A loop tryptophan marks one end of the binding site on the target, a type 1 fimbrial protein from Enterobacteriaceae. Swaps were tried against this site in a 68-residue minibinder. No experiment stands behind the structures or binding outcomes described here; both are predictions.

Target sequence: MKGVISGTGIARLAGCLPLLLTLSASAVNITFDGELLDRPCQIDSASLNQTVQFLERPVKDFQVPPGKGPAEKFSIRLVDCDTSSIWKTVKLKFSGNPEPGMKEKSDWFLRVSGENQGKLAVGLLDTDGVTPLKLGDAHNNRQGTQIEGNTVTLNFKAFVQATPDAIAQKSVQPGEYESVANFELFYE

Starting binder: SEIYFLRLIAHVEVDGKFHDLTLYAIADENGDVRQLRYADRNNPEISDEVYDLVYEQAKVFVKEFINQ

The two are predicted to dock like this:
């Protein structure tokens, strides 16, 4: 008959402490000290929340292939960069709501709001001014930009394009449209 | 949306022998690590297993440090 463990059976419960012997990292002791550092660059205030305006275009421009408006330049300016830090490269990634109406190209286009939602979308051009930039991909063909001076200027373009179905149906209509892109910096 | 940049020194005792390992971290305002790197991994007396253990514990330290 198995007995019940009682008070001094706590010392026999020290035998239950061999469960600590199941720990596989028993020979290592680790403590940390930490120090806050300054960030490698600051984002220029004009770049934090900027608006890119597209020129007004006739609806007909979006009813015939390629259904694309002119690209508009914009920049994200980084200032007060520390060239002596461990972080030598800055990578910028855009994010936002992709446009499913672009089908296989959906991740290269931001969804717009307004009367032309699902009919127009906003694309981004990488820092070479010509290569489409995928949402979530780092700029400069995923290579980013080296921090070689106190200022880093990242030059992009944005453009408006009609979805394939909107071109086929000639369904783009007059109206304002708006999209939101967020960006985030990564340091390597 | 604040981002914190940290330098860490891990004081590691392995079988009675002491080492200092330097790490660099980027964490968000909640203390969640977005990036964590060793300054180098050149100490021949530190196994890959110990480097990995220190790395995982460094994430915990960063979270506690930011939230204190």
């Amino acid at each position: 008959m198995k007995g019940v463990i009682s008070g001094t059976g706590i010392a026999r419960l020290a035998g239950c402490l061999p469960l600590l012997l199941t720990l596989s990292a028993s020979a290592v002791n680790i403590t940390f000290d930490g120090e806050l550092l300054d960030r490698p660059c600051q984002i220029d205030s004009a770049s934090l929340n900027q608006t890119v305006q597209f020129l007004e275009r006739p609806v007909k421009d979006f009813q015939v292939p390629p259904g694309k408006g002119p690209a508009e330049k914009f920049s994200i300016r980084l200032v007060d960069c520390d060239t002596s830090s461990i972080w030598k490269t800055v990578k910028l990634k855009f994010s936002g709501n992709p446009e499913p109406g672009m089908k296989e190209k959906s991740d290269w286009f931001l969804r717009v709001s307004g009367e032309n939602q699902g009919k127009l979308a906003v694309g981004l051009l990488d820092t070479d001014g010509v290569t489409p930039l995928k949402l979530g991909d780092a700029h400069n063909n995923r290579q980013g930009t080296q921090i070689e001076g106190n200022t880093v200027t990242l030059n992009f373009k944005a453009f408006v394009q009609a979805t394939p179905d909107a071109i086929a149906q000639k369904s783009v209509q007059p109206g304002e449209y708006e999209s939101v892109a967020n960006f985030e910096l990564f340091y390597e | 949306s604040e981002i914190y940049f940290l330098r860490l020194i891990a004081h590691v005792e392995v079988d009675g022998k002491f080492h200092d390992l330097t790490l660099y971290a980027i964490a968000d305002e909640n203390g969640d690590v977005r990036q964590l790197r060793y300054a180098d991994r050149n100490n021949p007396e530190i196994s890959d297993e110990v480097y990995d253990l220190v790395y995982e514990q460094a994430k915990v330290f960063v979270k506690e440090f930011i939230n204190q």

The binder's first strand paired with the target backbone from N29 to L37, and its helix covered target V28, I30, F32, G34 and L36. All three binder strands reached the tryptophan, W87. Each trial was made from and compared with the best design so far, called the reference.

## Trial 1: Q57R

Q57, in the binder's helix, lay against target I30 and F32. Arginine was predicted to be tolerated, and the reference stayed. R57 touched the same pair, suggesting that either long side chain could cover them.

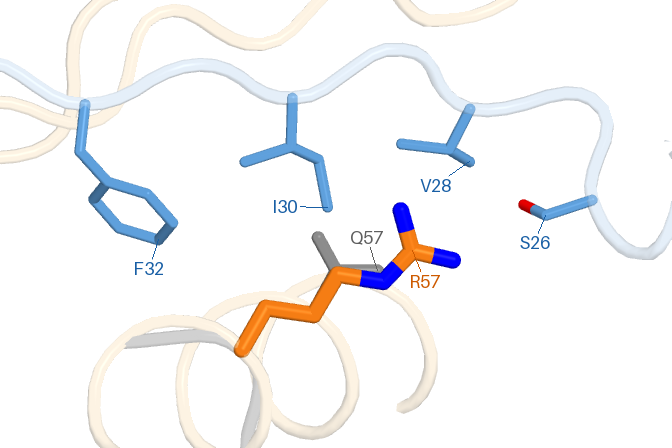
Q57R near target I30 and F32, with the old side chain in gray, the new one in orange and target residues in blue. Throughout, dashed lines are the polar contacts of just the one model drawn; the text follows the consensus of the predictions, so the two can differ.

## Trial 2: L8V

L8, in the binder's first strand, only grazed target D33 and G34. With valine the modelled interface improved greatly, and this design became the reference. V8 packed against target F32, although binder Q57 lost contact with target I30. The shorter, β-branched side chain probably suited the strand and fitted better beside the aromatic ring.

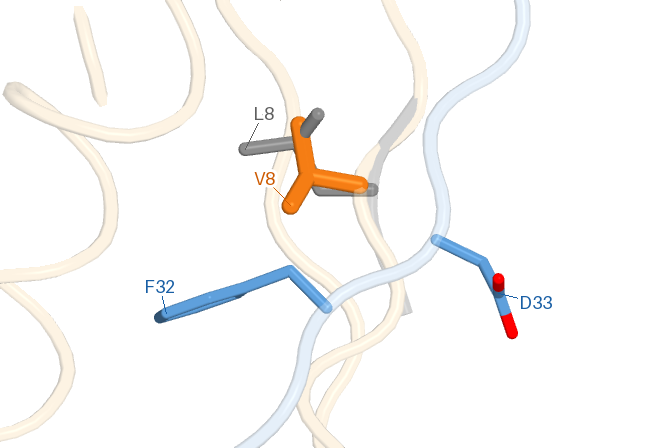
L8V beside target F32 and D33, with the old binder laid onto the new pose.

## Trial 3: V12S and R34M

Binder V12, in the first strand, rested on target I30, while binder R34, in the third, scarcely reached target F186. The double swap was expected to give a weaker binder and was dropped. M34 gained packing with target F186, but S12 only brushed target N29 and I30. Lost hydrophobic cover was a plausible cause, though the swaps were not tested separately.

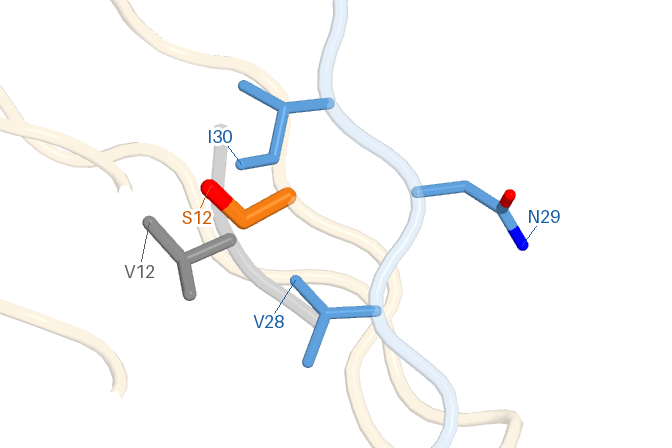
V12S with target V28, N29 and I30.

## Trial 4: Y4E

Y4, early in the binder's first strand, leaned on target L36. Glutamate was predicted to be severely damaging and was not kept. E4 hardly touched that leucine, and binder Q35 lost its hydrogen bond to target W87. A charged carboxylate was probably a poor substitute for a broad ring over this nonpolar side chain.

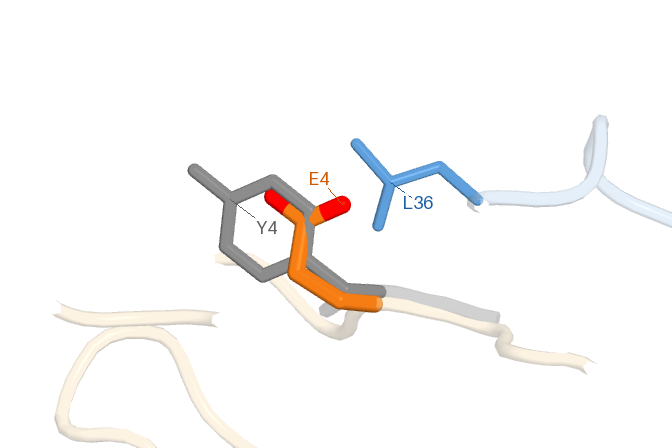
Y4E next to target L36.

## Trial 5: I9V and I26Q

Binder I9, in the first strand, paired through its backbone with target D33, and binder I26, in the second, contacted target W87. The modelled interface improved, and both swaps entered the reference. V9 kept the backbone bond, while Q26 stayed against W87 and added a hydrogen bond to the backbone of target Y187. Binder H11 lost its packing with target T31. The added bond offered a likely explanation, but this trial alone could not assign the credit.

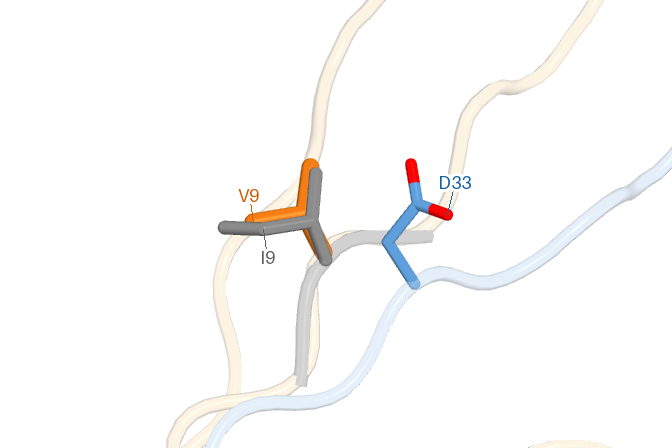
I9V opposite target D33.

## Trial 6: L6R

L6, in the binder's first strand, sat against target L36. With arginine the modelled interface deteriorated sharply, so leucine stayed. R6 formed salt bridges with target E35 and D82 and a backbone bond with E35, while binder Y4 replaced F5 as the backbone partner of target L37. The strand appeared to have slipped by one residue, perhaps to keep the charge away from a hydrophobic contact.

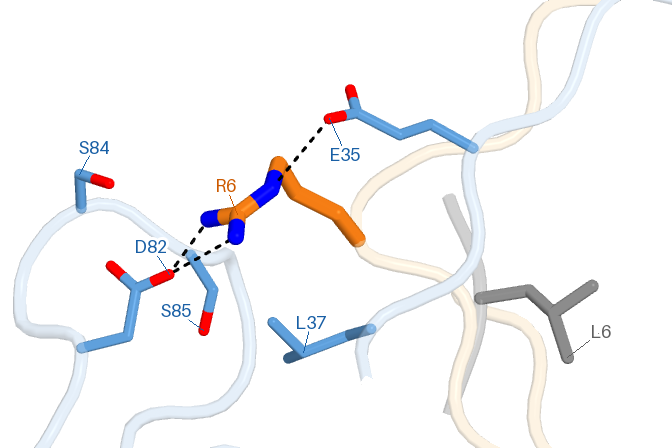
L6R with target E35, L37 and D82, the old binder overlaid on the new pose.

## Trial 7: Q26E

Binder Q26 touched target W87 and hydrogen-bonded to the backbone of target Y187. The glutamate variant was expected to be a much weaker binder and was set aside. E26 kept the bond but lost the tryptophan contact, and binder Q35 lost its own bond to W87. Negative charge may have been unwelcome beside the ring and close to target E188.

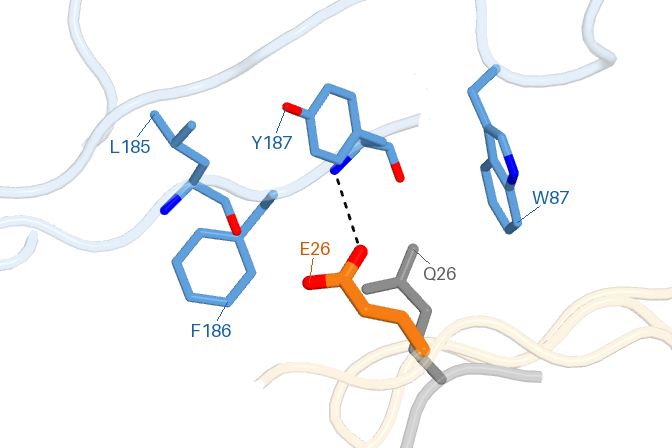
Q26E among target W87, L185, F186 and Y187.

## Trial 8: E2K and Q35R

E2, in the binder's opening loop, made little contact with target R39. Binder Q35, in the third strand, hydrogen-bonded to target W87 and the Y187 backbone. Together the swaps were predicted to be highly damaging, and neither was kept. K2 remained peripheral, while R35 lay against target W87 and formed a salt bridge with target E188 but made neither original bond. Those bonds may have mattered more than the new charge pair, although E2K could have contributed.

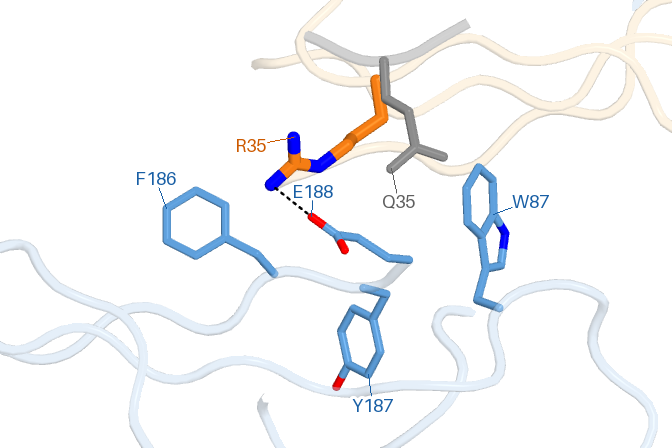
Q35R near target W87, Y187 and E188.

## Trial 9: R37K

R37, in the binder's third strand, only skimmed target I86, W87 and E188. Lysine was predicted to be advantageous and joined the reference. K37 settled against I86 and W87, and binder Q35 exchanged its hydrogen bond to W87 for packing with W87 and E188. Lysine's flexible methylene chain probably fitted this nonpolar loop more easily than the broad guanidinium group did.

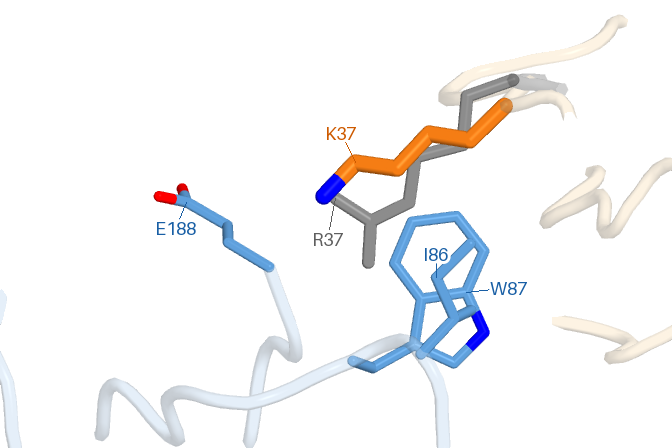
R37K beside target I86, W87 and E188.

## Trial 10: Q26M

Binder Q26 still bridged target W87 and the Y187 backbone. The modelled interface deteriorated greatly with methionine, and glutamine was retained. M26 lost both interactions and only grazed target F186 and Y187, although binder K37 gained a bond to the backbone of target I86. Hydrophobicity alone seemed insufficient here, since methionine neither reached the tryptophan, as isoleucine had, nor replaced the amide's bond.

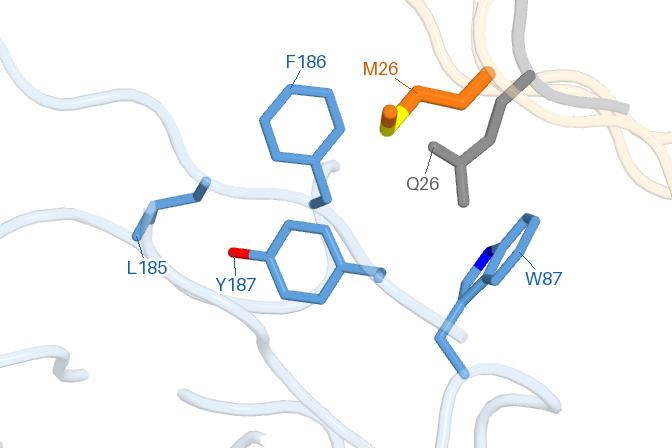
Q26M with target W87, F186 and Y187.

## Trial 11: K37E

Binder K37 lay across target I86 and W87. Reversing its charge was expected to give a far weaker binder, so lysine stayed. E37 scarcely met I86, and binder Q35 regained its bond to W87 but lost its packing and its bond to target Y187. The shorter acid probably covered the loop poorly and may have been repelled by target E188.

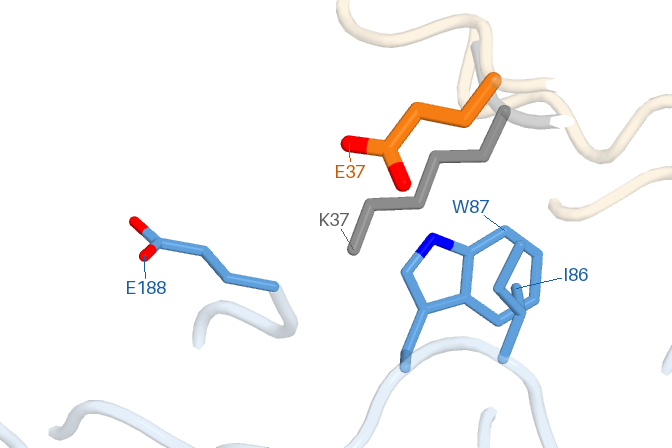
K37E near target I86, W87 and E188.

## Trial 12: F5Y and Q26E

F5, in the binder's first strand, sat in a pocket of target L37, R39, P40, W87 and Y187, and binder Q26 contacted the last two. The pair of swaps was predicted to be very damaging and was discarded. Y5 lost packing with L37, and E26 again lost W87. Because Q26E alone had produced a large decline, the effect of the tyrosine remained uncertain.

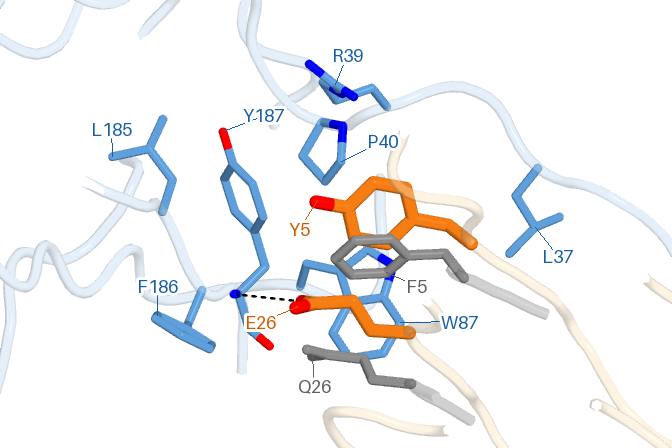
F5Y and Q26E with target L37, R39, P40, W87 and Y187.

## Trial 13: H11L

H11, in the binder's first strand, paired with and packed against target T31, and hydrogen-bonded to target D33. Leucine left the modelled interface about as good as before, and the reference was unchanged. L11 kept only the backbone bond to T31, which suggested that the histidine's side-chain contacts added little.

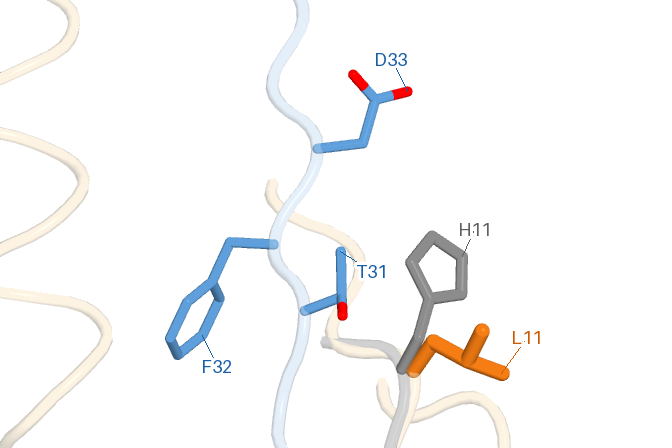
H11L opposite target T31, F32 and D33.

## Trial 14: F5I and Q57Y

Binder F5 filled its pocket, and Q57, in the binder's helix, touched target F32. With both swaps the modelled interface deteriorated markedly, and neither was adopted. Y57 still met F32, whereas I5 kept target L37, R39 and P40 but no longer reached W87 or Y187. Loss of these aromatic contacts was the likelier cause, though it was not isolated.

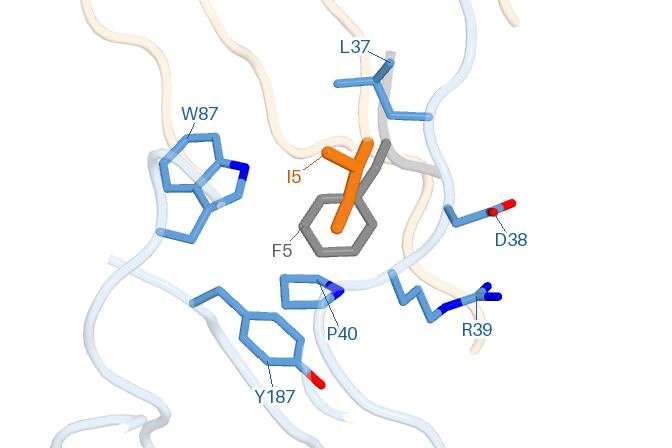
F5I among target L37, R39, P40, W87 and Y187.

## Trial 15: F5Q

Binder F5, whose ring touched both target W87 and Y187, was next swapped alone. The glutamine variant was expected to be a much weaker binder and was dropped. Q5 kept the backbone pairing with target L37 and hydrogen-bonded to W87, but packed against neither aromatic residue. A polar bond apparently could not replace the ring's buried surface.

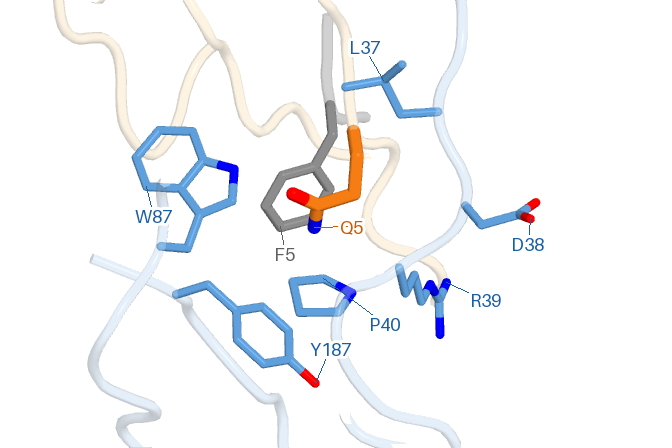
F5Q with target L37, P40, W87 and Y187.

## Trial 16: V9I

Binder V9 met target D33 through a backbone bond. Restoring isoleucine was predicted to be tolerated, and the reference kept valine. I9 made the same bond, so the choice between these side chains seemed unimportant. This pointed to I26Q as the source of the gain in trial 5.

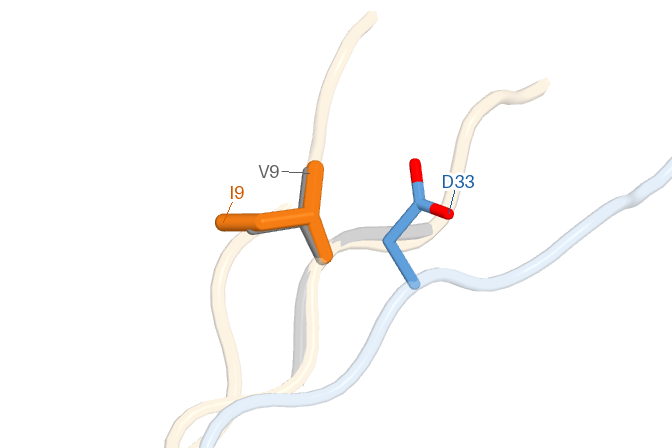
V9I beside target D33.

## Trial 17: F5E and V9M

Binder F5 occupied the pocket by target W87, and binder V9 paired with target D33. The combination was predicted to be damaging and was not carried forward. M9 kept the backbone bond. E5 gained a salt bridge to target R39 and a hydrogen bond to W87, but lost packing with W87 and Y187. The salt bridge may explain why the decline was smaller than with F5Q, though V9M clouded the comparison.

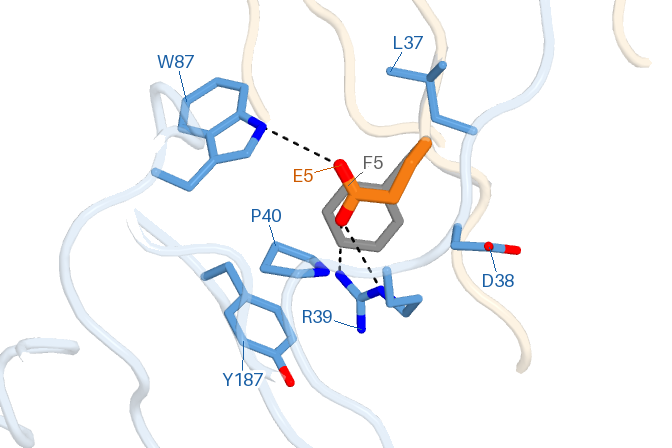
F5E near target D38, R39, W87 and Y187.

## Trial 18: F61W

F61, in the binder's helix, covered target F32, D33 and G34. The tryptophan variant was expected to bind about equally well, and the reference stood. W61 covered the same residues. Elsewhere, binder R7 gained packing with target E35, while binder V12 and F65 lost contact with target I30 and G34, respectively. The larger ring seemed to be accommodated without net benefit.

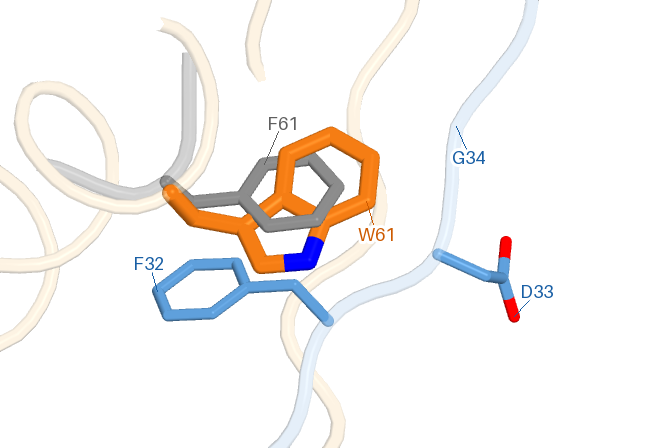
F61W over target F32, D33 and G34.

## The final design and the target's preferences

The best design was that of trial 9, carrying L8V, I9V, I26Q and R37K. It was expected to be a far stronger binder than the start, and its interface was predicted with confidence.

Final binder: SEIYFLRVVAHVEVDGKFHDLTLYAQADENGDVRQLKYADRNNPEISDEVYDLVYEQAKVFVKEFINQ

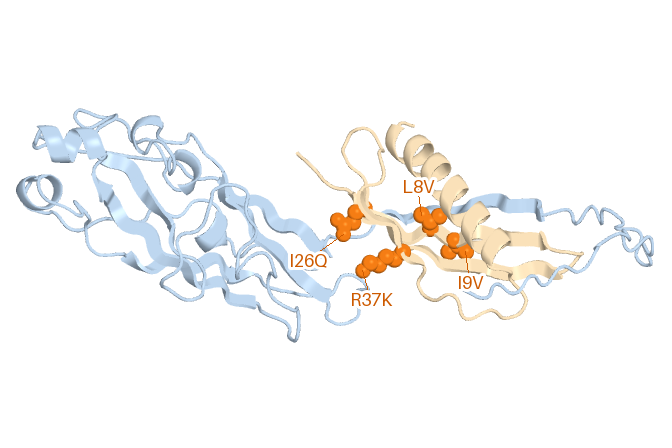
The final complex, with the target in pale blue, the binder in pale orange and the side chains changed from the start as orange spheres.

The predictions favored a binder strand paired in register with target N29 to L37, with nonpolar side chains covering the target strand's hydrophobic face. This meant a compact valine at binder position 8 against target F32, tyrosine and leucine at positions 4 and 6 against target L36, and probably valine at 12 against target I30. The helix completed this cover.

Around target W87, the predictions favored phenylalanine at binder position 5, a glutamine at 26 that could both pack and hydrogen-bond, lysine at 37 and probably glutamine at 35. Binder positions 9, 11, 57 and 61 accepted the single swaps tried. The changes to avoid were charged residues at 4 or 6, acids at 26 or 37, methionine at 26 and loss of the ring at 5. Every variant whose new side chain gained a salt bridge while giving up existing contacts was predicted to be a weaker binder.